# Nanobody design review: phosphoribosylglycinamide formyltransferase

The target was phosphoribosylglycinamide formyltransferase from Gammaproteobacteria, an enzyme of purine biosynthesis. The site consisted mostly of loops, with several arginines among nonpolar patches. Every structure and binding outcome described here was computed, not measured.

Target sequence: MSGEGLVVLVSGRGSNALAIIDAAACGALPIPVHAVIADRPAAGLERAAERSIDTAMLPRGAFPGRSEFETALSEAIAGYRPKLIALAGFMRVLSAEFVERHAGRMVNIHPSLLPKYRGLDTHARALEAGDAEHGASIHWVTPELDAGPVIAQARVPVREDDDAQILAERVLEQEHRLYPAALALLLANPVETKHESSPNRTPPVLDRDFDAAGRQLPSCS

Starting nanobody: QVQLQESGGGLVQAGGSLRLSCAASGNINSNSYMGWYRQAPGKEREFVAGIDYDGFTQYADSVKGRFTISRDNAKNTVYLQMNSLKPEDTAVYYCAVEQASASGYNYFKDYWGQGTQVTVSS

Residues are numbered sequentially along each chain, not by an antibody scheme.

In the starting model, CDR1 Tyr33 lay against target Arg40. CDR2 covered target Pro41 to Ala43 and paired its Asp54 with target Arg13. In CDR3, Glu98 paired with target Arg92, while Tyr107 sat among target Met91, Val93, Gly119, Leu120 and Leu145. Framework residues Tyr37, Arg45, Phe47 and Trp112 met the target around Pro59 to Ala62.

Each variant changed the incumbent, meaning the best nanobody so far, and was compared with it.

## The surface around target Arg40 and Arg13

Y33F+F108V changed two aromatic residues that touched target Arg40. Binder Phe108, in CDR3, also met target Ser11, Met91 and Arg92. The pair was predicted to strengthen binding and became the incumbent. The new Phe33 kept target Arg40 and added Pro41, while the smaller Val108 retained only target Met91 and Arg92. A large ring was apparently unnecessary at 108, though neither change could be credited alone.

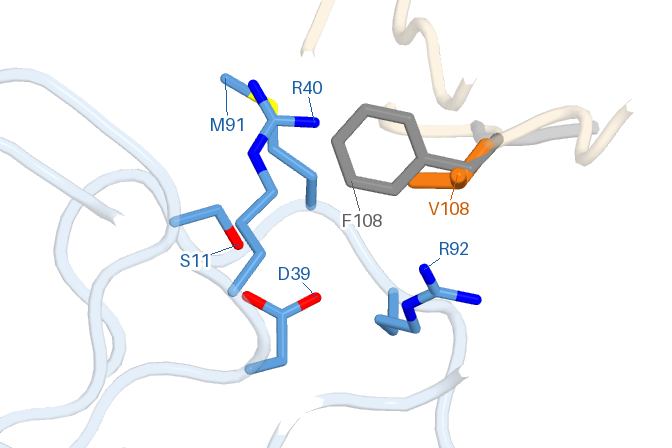
F108V is shown with the old side chain in gray, the new one in orange, and target Ser11, Asp39, Arg40, Met91 and Arg92 in blue. Only one of the repeated predictions is pictured each time, with dashes for its possible hydrogen bonds; some don't hold up in repeat predictions, and the text doesn't count them.

D54W+F56L+Y105Q replaced the aspartate paired with target Arg13, a CDR2 ring lying on target Pro41 to Ala43 and Glu46, and a CDR3 tyrosine against target Gly119 and Leu145. Predicted affinity was far lower. Binder Trp54 rested on target Arg13 without a salt bridge, Leu56 reached only target Ala43, and Gln105 had no stable partner. Losing the charge pair and some packing together probably explained the fall.

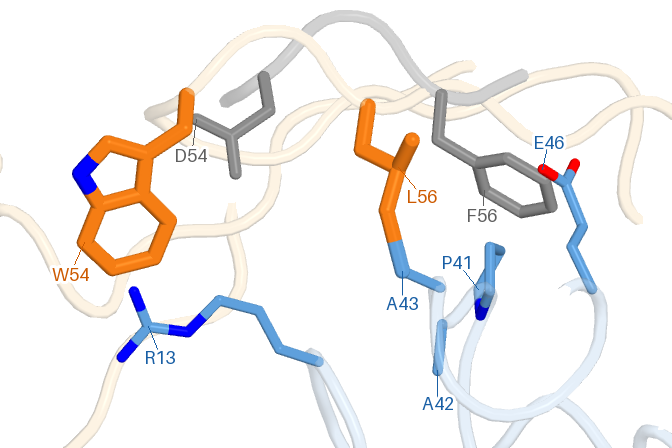
F56L and D54W appear with target Arg13, Pro41, Ala42, Ala43 and Glu46.

## The CDR loops across the site

G50T+N106F+Y107K altered one CDR2 and two CDR3 residues, which in this comparison only grazed target Pro41, Val93 and Met91, respectively. Computed binding went down sharply. The nanobody could not be placed reliably, so there were no new contacts to interpret. Putting a charged lysine by a largely nonpolar patch was one plausible cause.

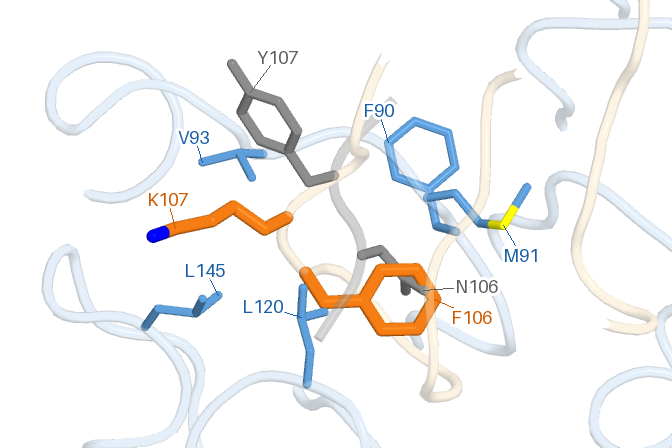
Y107K and N106F are drawn with target Phe90, Met91, Val93, Leu120 and Leu145.

F33R+D54N+S103K changed the ring on target Arg40 and Pro41, the partner of target Arg13, and a CDR3 serine with no lasting contact. It was predicted to impair binding severely, and again no dependable complex emerged. Adding two positive charges and removing a negative one probably suited this arginine-rich surface poorly.

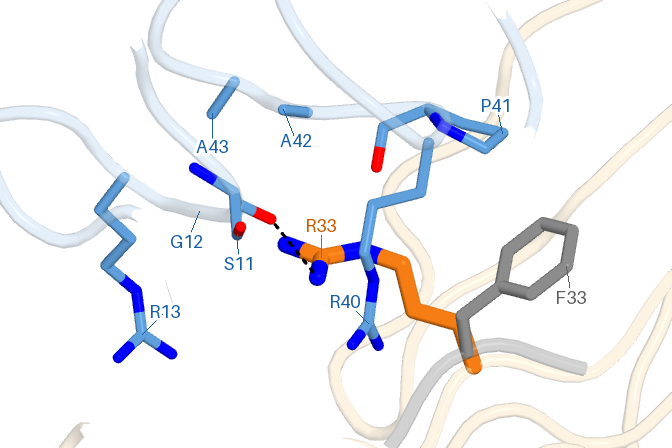
F33R is shown with target Ser11 to Arg13 and Arg40 to Ala43.

G104V+Y105L replaced a CDR3 glycine that had no consistent partner and the tyrosine on target Gly119 and Leu145. Predicted affinity was lower, and the incumbent stayed. Binder Leu105 lay against target Leu120 instead, which the new valine merely brushed. These contacts apparently did not make up for those of the aromatic ring.

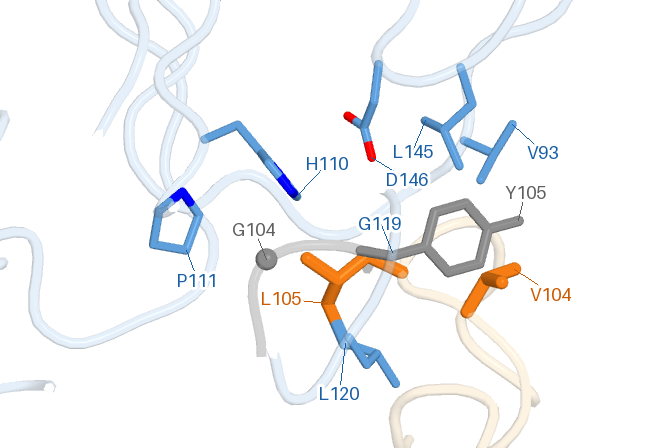
Y105L and G104V appear among target residues including Gly119, Leu120 and Leu145.

## The patches at target Pro41 and Leu120

Q58F+G104R+N106E changed a CDR2 glutamine resting on target Pro41 and Met57, the same free glycine, and an asparagine grazing target Val93. Computed binding went up, and all three changes were carried forward.

Binder Phe58 covered target Pro41 and Ala42, Glu106 lightly touched target Leu120, and Arg104 came near the like charge of target Arg125. Binder Asn31 lost a backbone hydrogen bond to target Arg40, and binder Phe47 and Phe56 lost some packing. Aromatic rings fit well against proline, making Phe58 a plausible but unisolated source of the gain.

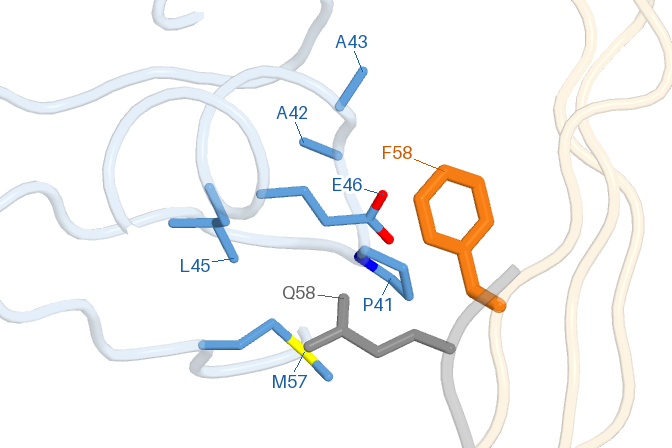
Q58F is shown with target Pro41 to Ala43, Leu45, Glu46 and Met57.

F56D+S103R+R104S replaced two residues in marginal contact with target Glu46 and Leu120, respectively, and the arginine near target Arg125. Predicted affinity was about the same, so the incumbent was retained. Binder Asp56 formed a salt bridge with target Arg13, Arg103 skimmed target Leu120, and Ser104 skimmed target Leu145. The contacts did not explain why a new charge pair brought no net benefit.

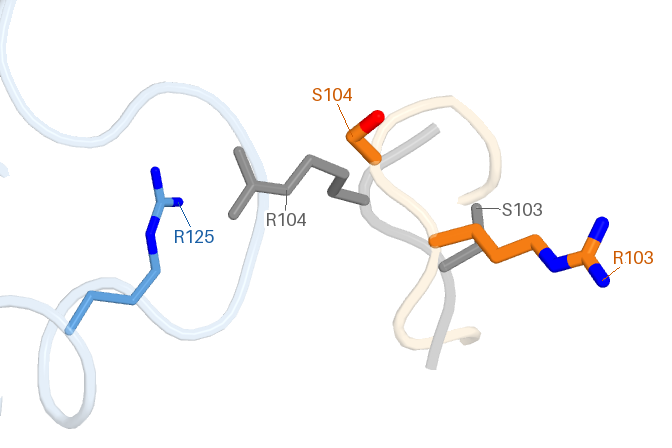
R104S and S103R are drawn with target Arg125.

F33W+D52Y+Y107Q changed the ring on target Arg40 and Pro41 and a CDR2 aspartate just reaching that arginine. It also replaced the tyrosine that filled the target's Met91 and Leu120 patch and hydrogen-bonded to target Asp146. The variant was predicted to weaken binding greatly.

Binder Trp33 kept the old contacts, and Tyr52 gained hydrogen bonds to target Arg40 and the backbone of Ser11 and Pro41. Binder Gln107, however, touched only target Val93. Vacating that patch probably outweighed the new bonds.

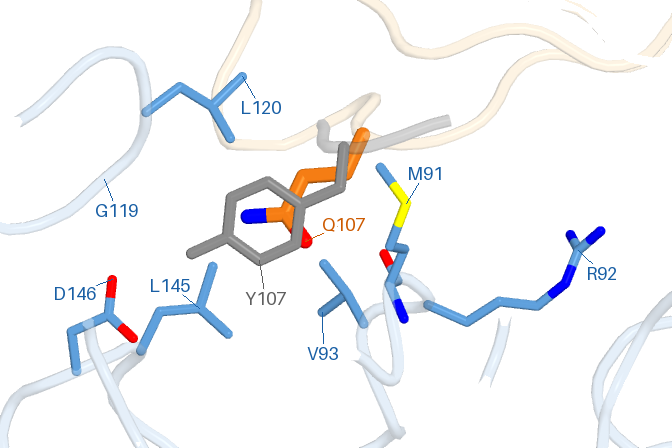
Y107Q appears with target Met91 to Val93, Gly119, Leu120, Leu145 and Asp146.

## Target Arg92 and the CDR2 face

F58L+E98D shrank the ring on target Pro41 and Ala42 to a leucine and shortened the acid paired with target Arg92. Computed binding dropped steeply. Binder Leu58 met target Pro41 and Met57, while Asp98 bridged to both target Arg40 and Arg92. These reasonable-looking contacts did not account for so large a loss.

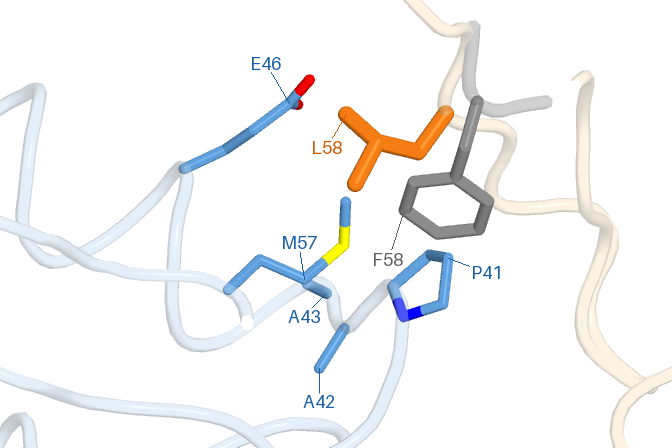
F58L is shown with target Pro41 to Ala43, Glu46 and Met57.

E98Y+R104Q removed the charges facing target Arg92 and Arg125. Predicted affinity was much lower. Binder Tyr98 made only glancing contact with target Gly61 and Arg92, as did Gln104 with target Leu145, and binder Tyr107 lost target Val93. The missing salt bridge was a likely contributor.

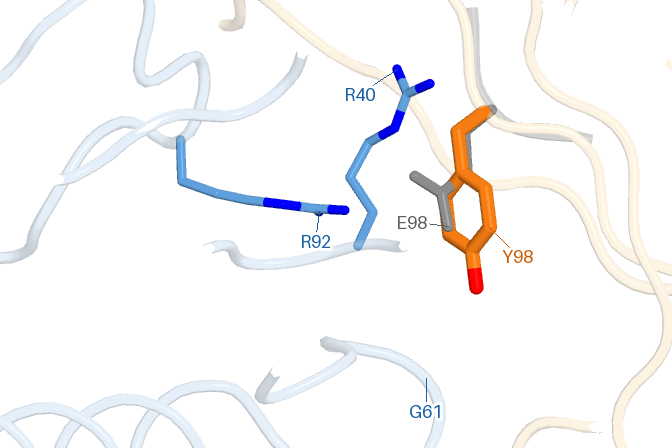
E98Y is drawn with target Arg40, Gly61 and Arg92.

F33Y+D52R+F56W restored the starting tyrosine over target Arg40 and Pro41 and replaced residues that brushed target Arg40 and Glu46. It was predicted to impair binding heavily. Binder Tyr33 held the same contacts, Trp56 spread over target Pro41 to Ala43, and Arg52 just reached target Arg13. Reversing a negative charge near two target arginines may have cost more than the added packing returned.

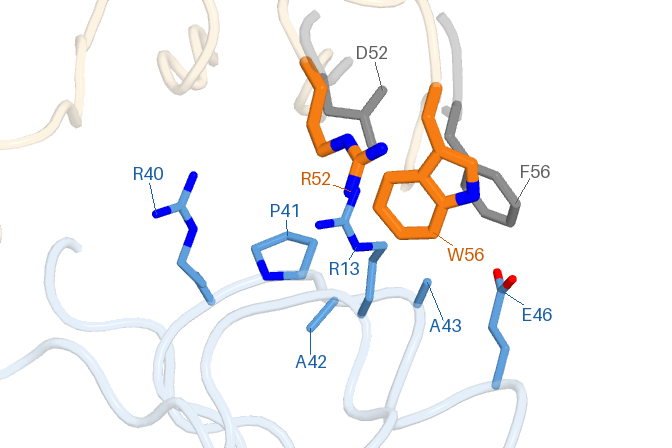
F56W and D52R appear with target Arg13, Arg40 to Ala43 and Glu46.

## Around target Arg40 and Met91

D52Q+V108Q put glutamine in place of the aspartate beside target Arg40 and the valine on target Met91 and Arg92. Computed binding went down. Binder Gln52 grazed target Arg40 and Ala43, while Gln108 kept the valine's contacts and added a hydrogen bond between its backbone and that of target Met91. The lost aspartate may have supplied useful attraction despite little direct contact.

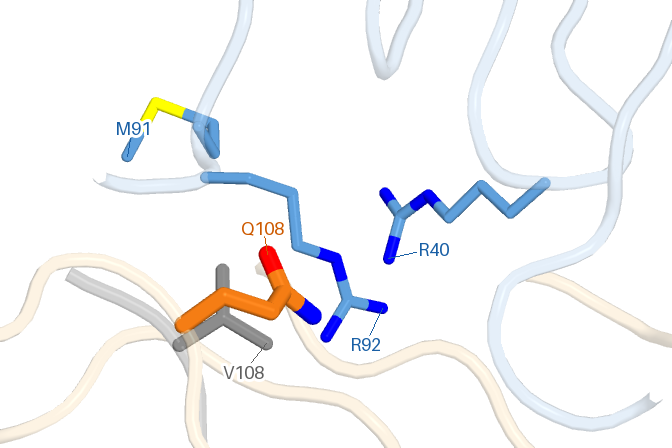
V108Q is shown with target Arg40, Met91 and Arg92.

D52W+E106L exchanged two acids, lightly touching target Arg40 and Leu120, for hydrophobic residues. The pair was predicted to weaken binding. Binder Trp52 lay against target Gly12 and Arg40 and hydrogen-bonded to the backbone of target Pro41, while Leu106 met target Met91 and Leu120. Binder Phe33, though, lost target Arg40. That displacement or the reduced negative charge could have been responsible.

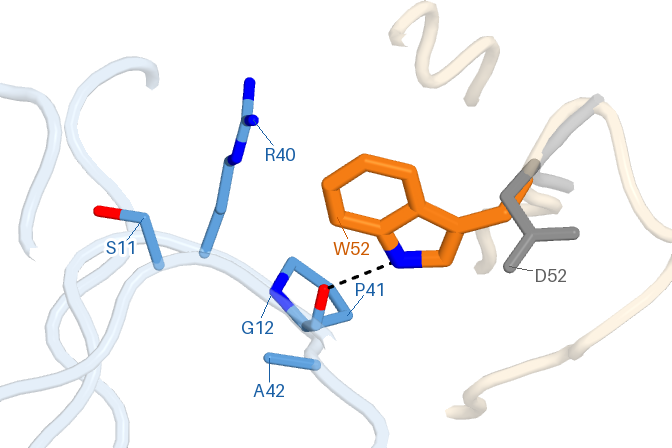
D52W is drawn with target Ser11, Gly12 and Arg40 to Ala42.

F58M+E106F changed the ring on target Pro41 and Ala42 and the glutamate at the edge of target Leu120. Computed binding was essentially unchanged, and the variant was not adopted. Binder Met58 reached target Pro41, Leu45 and Met57, while Phe106 scarcely met target Val93. Flexible methionine may have substituted for the ring better than branched leucine had, although the accompanying changes differed.

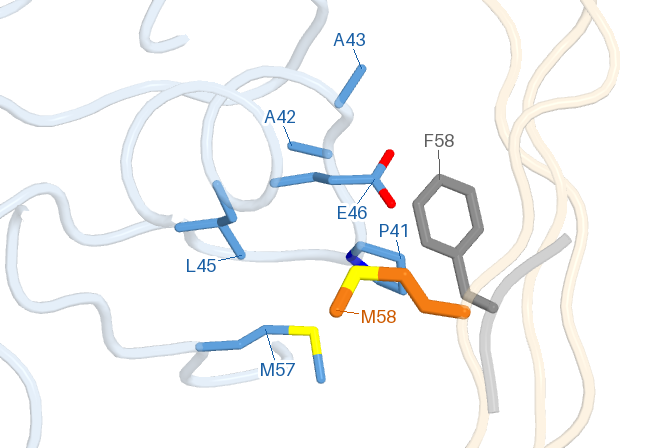
F58M appears with target Pro41 to Ala43, Leu45, Glu46 and Met57.

F56L+E98D+V108L replaced the ring brushing target Glu46, the acid paired with target Arg92, and the valine on target Met91 and Arg92. Predicted affinity stayed about level, leaving the incumbent in place. Binder Leu56 grazed target Ala43, Asp98 again paired with target Arg40 and Arg92, and Leu108 added a backbone hydrogen bond with target Met91. Aspartate was thus tolerable here, suggesting that the F58L+E98D loss arose from Leu58 or from that particular combination.

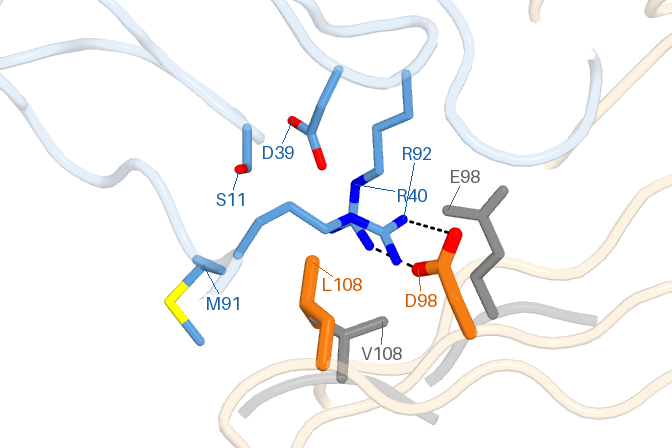
V108L and E98D are shown with target Ser11, Asp39, Arg40, Met91 and Arg92.

## The rim of the interface

Y53S+S103R changed a CDR2 tyrosine with no stable target contact and the CDR3 serine that skimmed target Leu120. It was predicted to improve binding and became the incumbent. Binder Ser53 only brushed target Arg13, and Arg103 had no lasting partner.

The gain appeared to be indirect. Neighbouring binder Arg104 formed a salt bridge with target Asp121 and a backbone-to-backbone hydrogen bond with target Leu120, while binder Phe58 added target Ala43. S103R had earlier appeared in a neutral variant lacking Arg104, so any benefit may have depended on that neighbour, or come from Y53S.

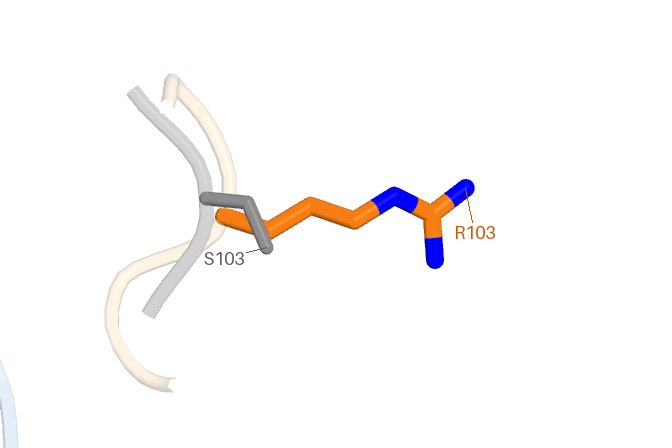
S103R is shown alone, with no target residue close enough to be drawn.

## What the target wants from a binder

The best design carried Y33F+Y53S+Q58F+S103R+G104R+N106E+F108V. Its predicted affinity was far higher than that of the starting nanobody, and its interface was modelled with confidence.

Final nanobody: QVQLQESGGGLVQAGGSLRLSCAASGNINSNSFMGWYRQAPGKEREFVAGIDSDGFTFYADSVKGRFTISRDNAKNTVYLQMNSLKPEDTAVYYCAVEQASARRYEYVKDYWGQGTQVTVSS

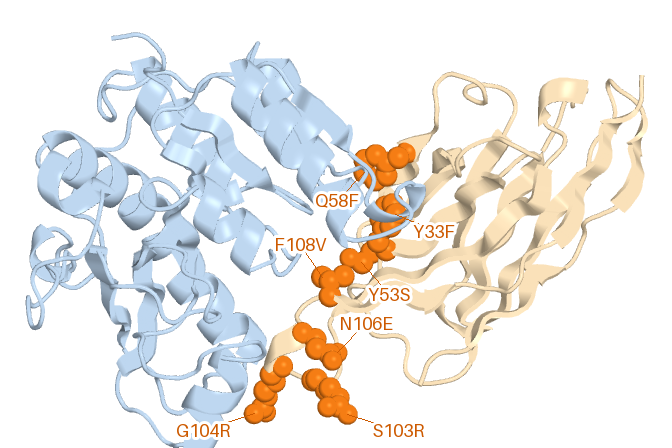
The whole final complex is shown with the target in pale blue, the binder in pale orange, and side chains that differ from the start as orange spheres.

Because every variant combined changes, the preferences at single positions remain inferences. The predictions favored covering two nonpolar patches. Around target Pro41, they favored phenylalanine at binder positions 33 and 58, with methionine a possible alternative at 58. Around target Met91, Leu120 and Leu145, they favored binder Tyr105 and Tyr107, with valine or leucine sufficient at 108. Framework Tyr37, Phe47 and Trp112 also carried contacts but were never varied.

Among charged residues, the predictions favored binder Asp54 opposite target Arg13, an acid at 98 opposite target Arg92, and Asp52 near target Arg40. Binder Asp110 also paired with target Arg92 in the final model. Positive charge was accommodated at CDR3 positions 103 and 104, where Arg104 could reach target Asp121.

The predictions disfavored variants that placed arginine at binder position 33 or 52, removed the acid at 52, 54 or 98, or replaced either tyrosine at 105 or 107. Extra contacts alone were a poor guide: several variants gained packing or hydrogen bonds and still had lower predicted affinity.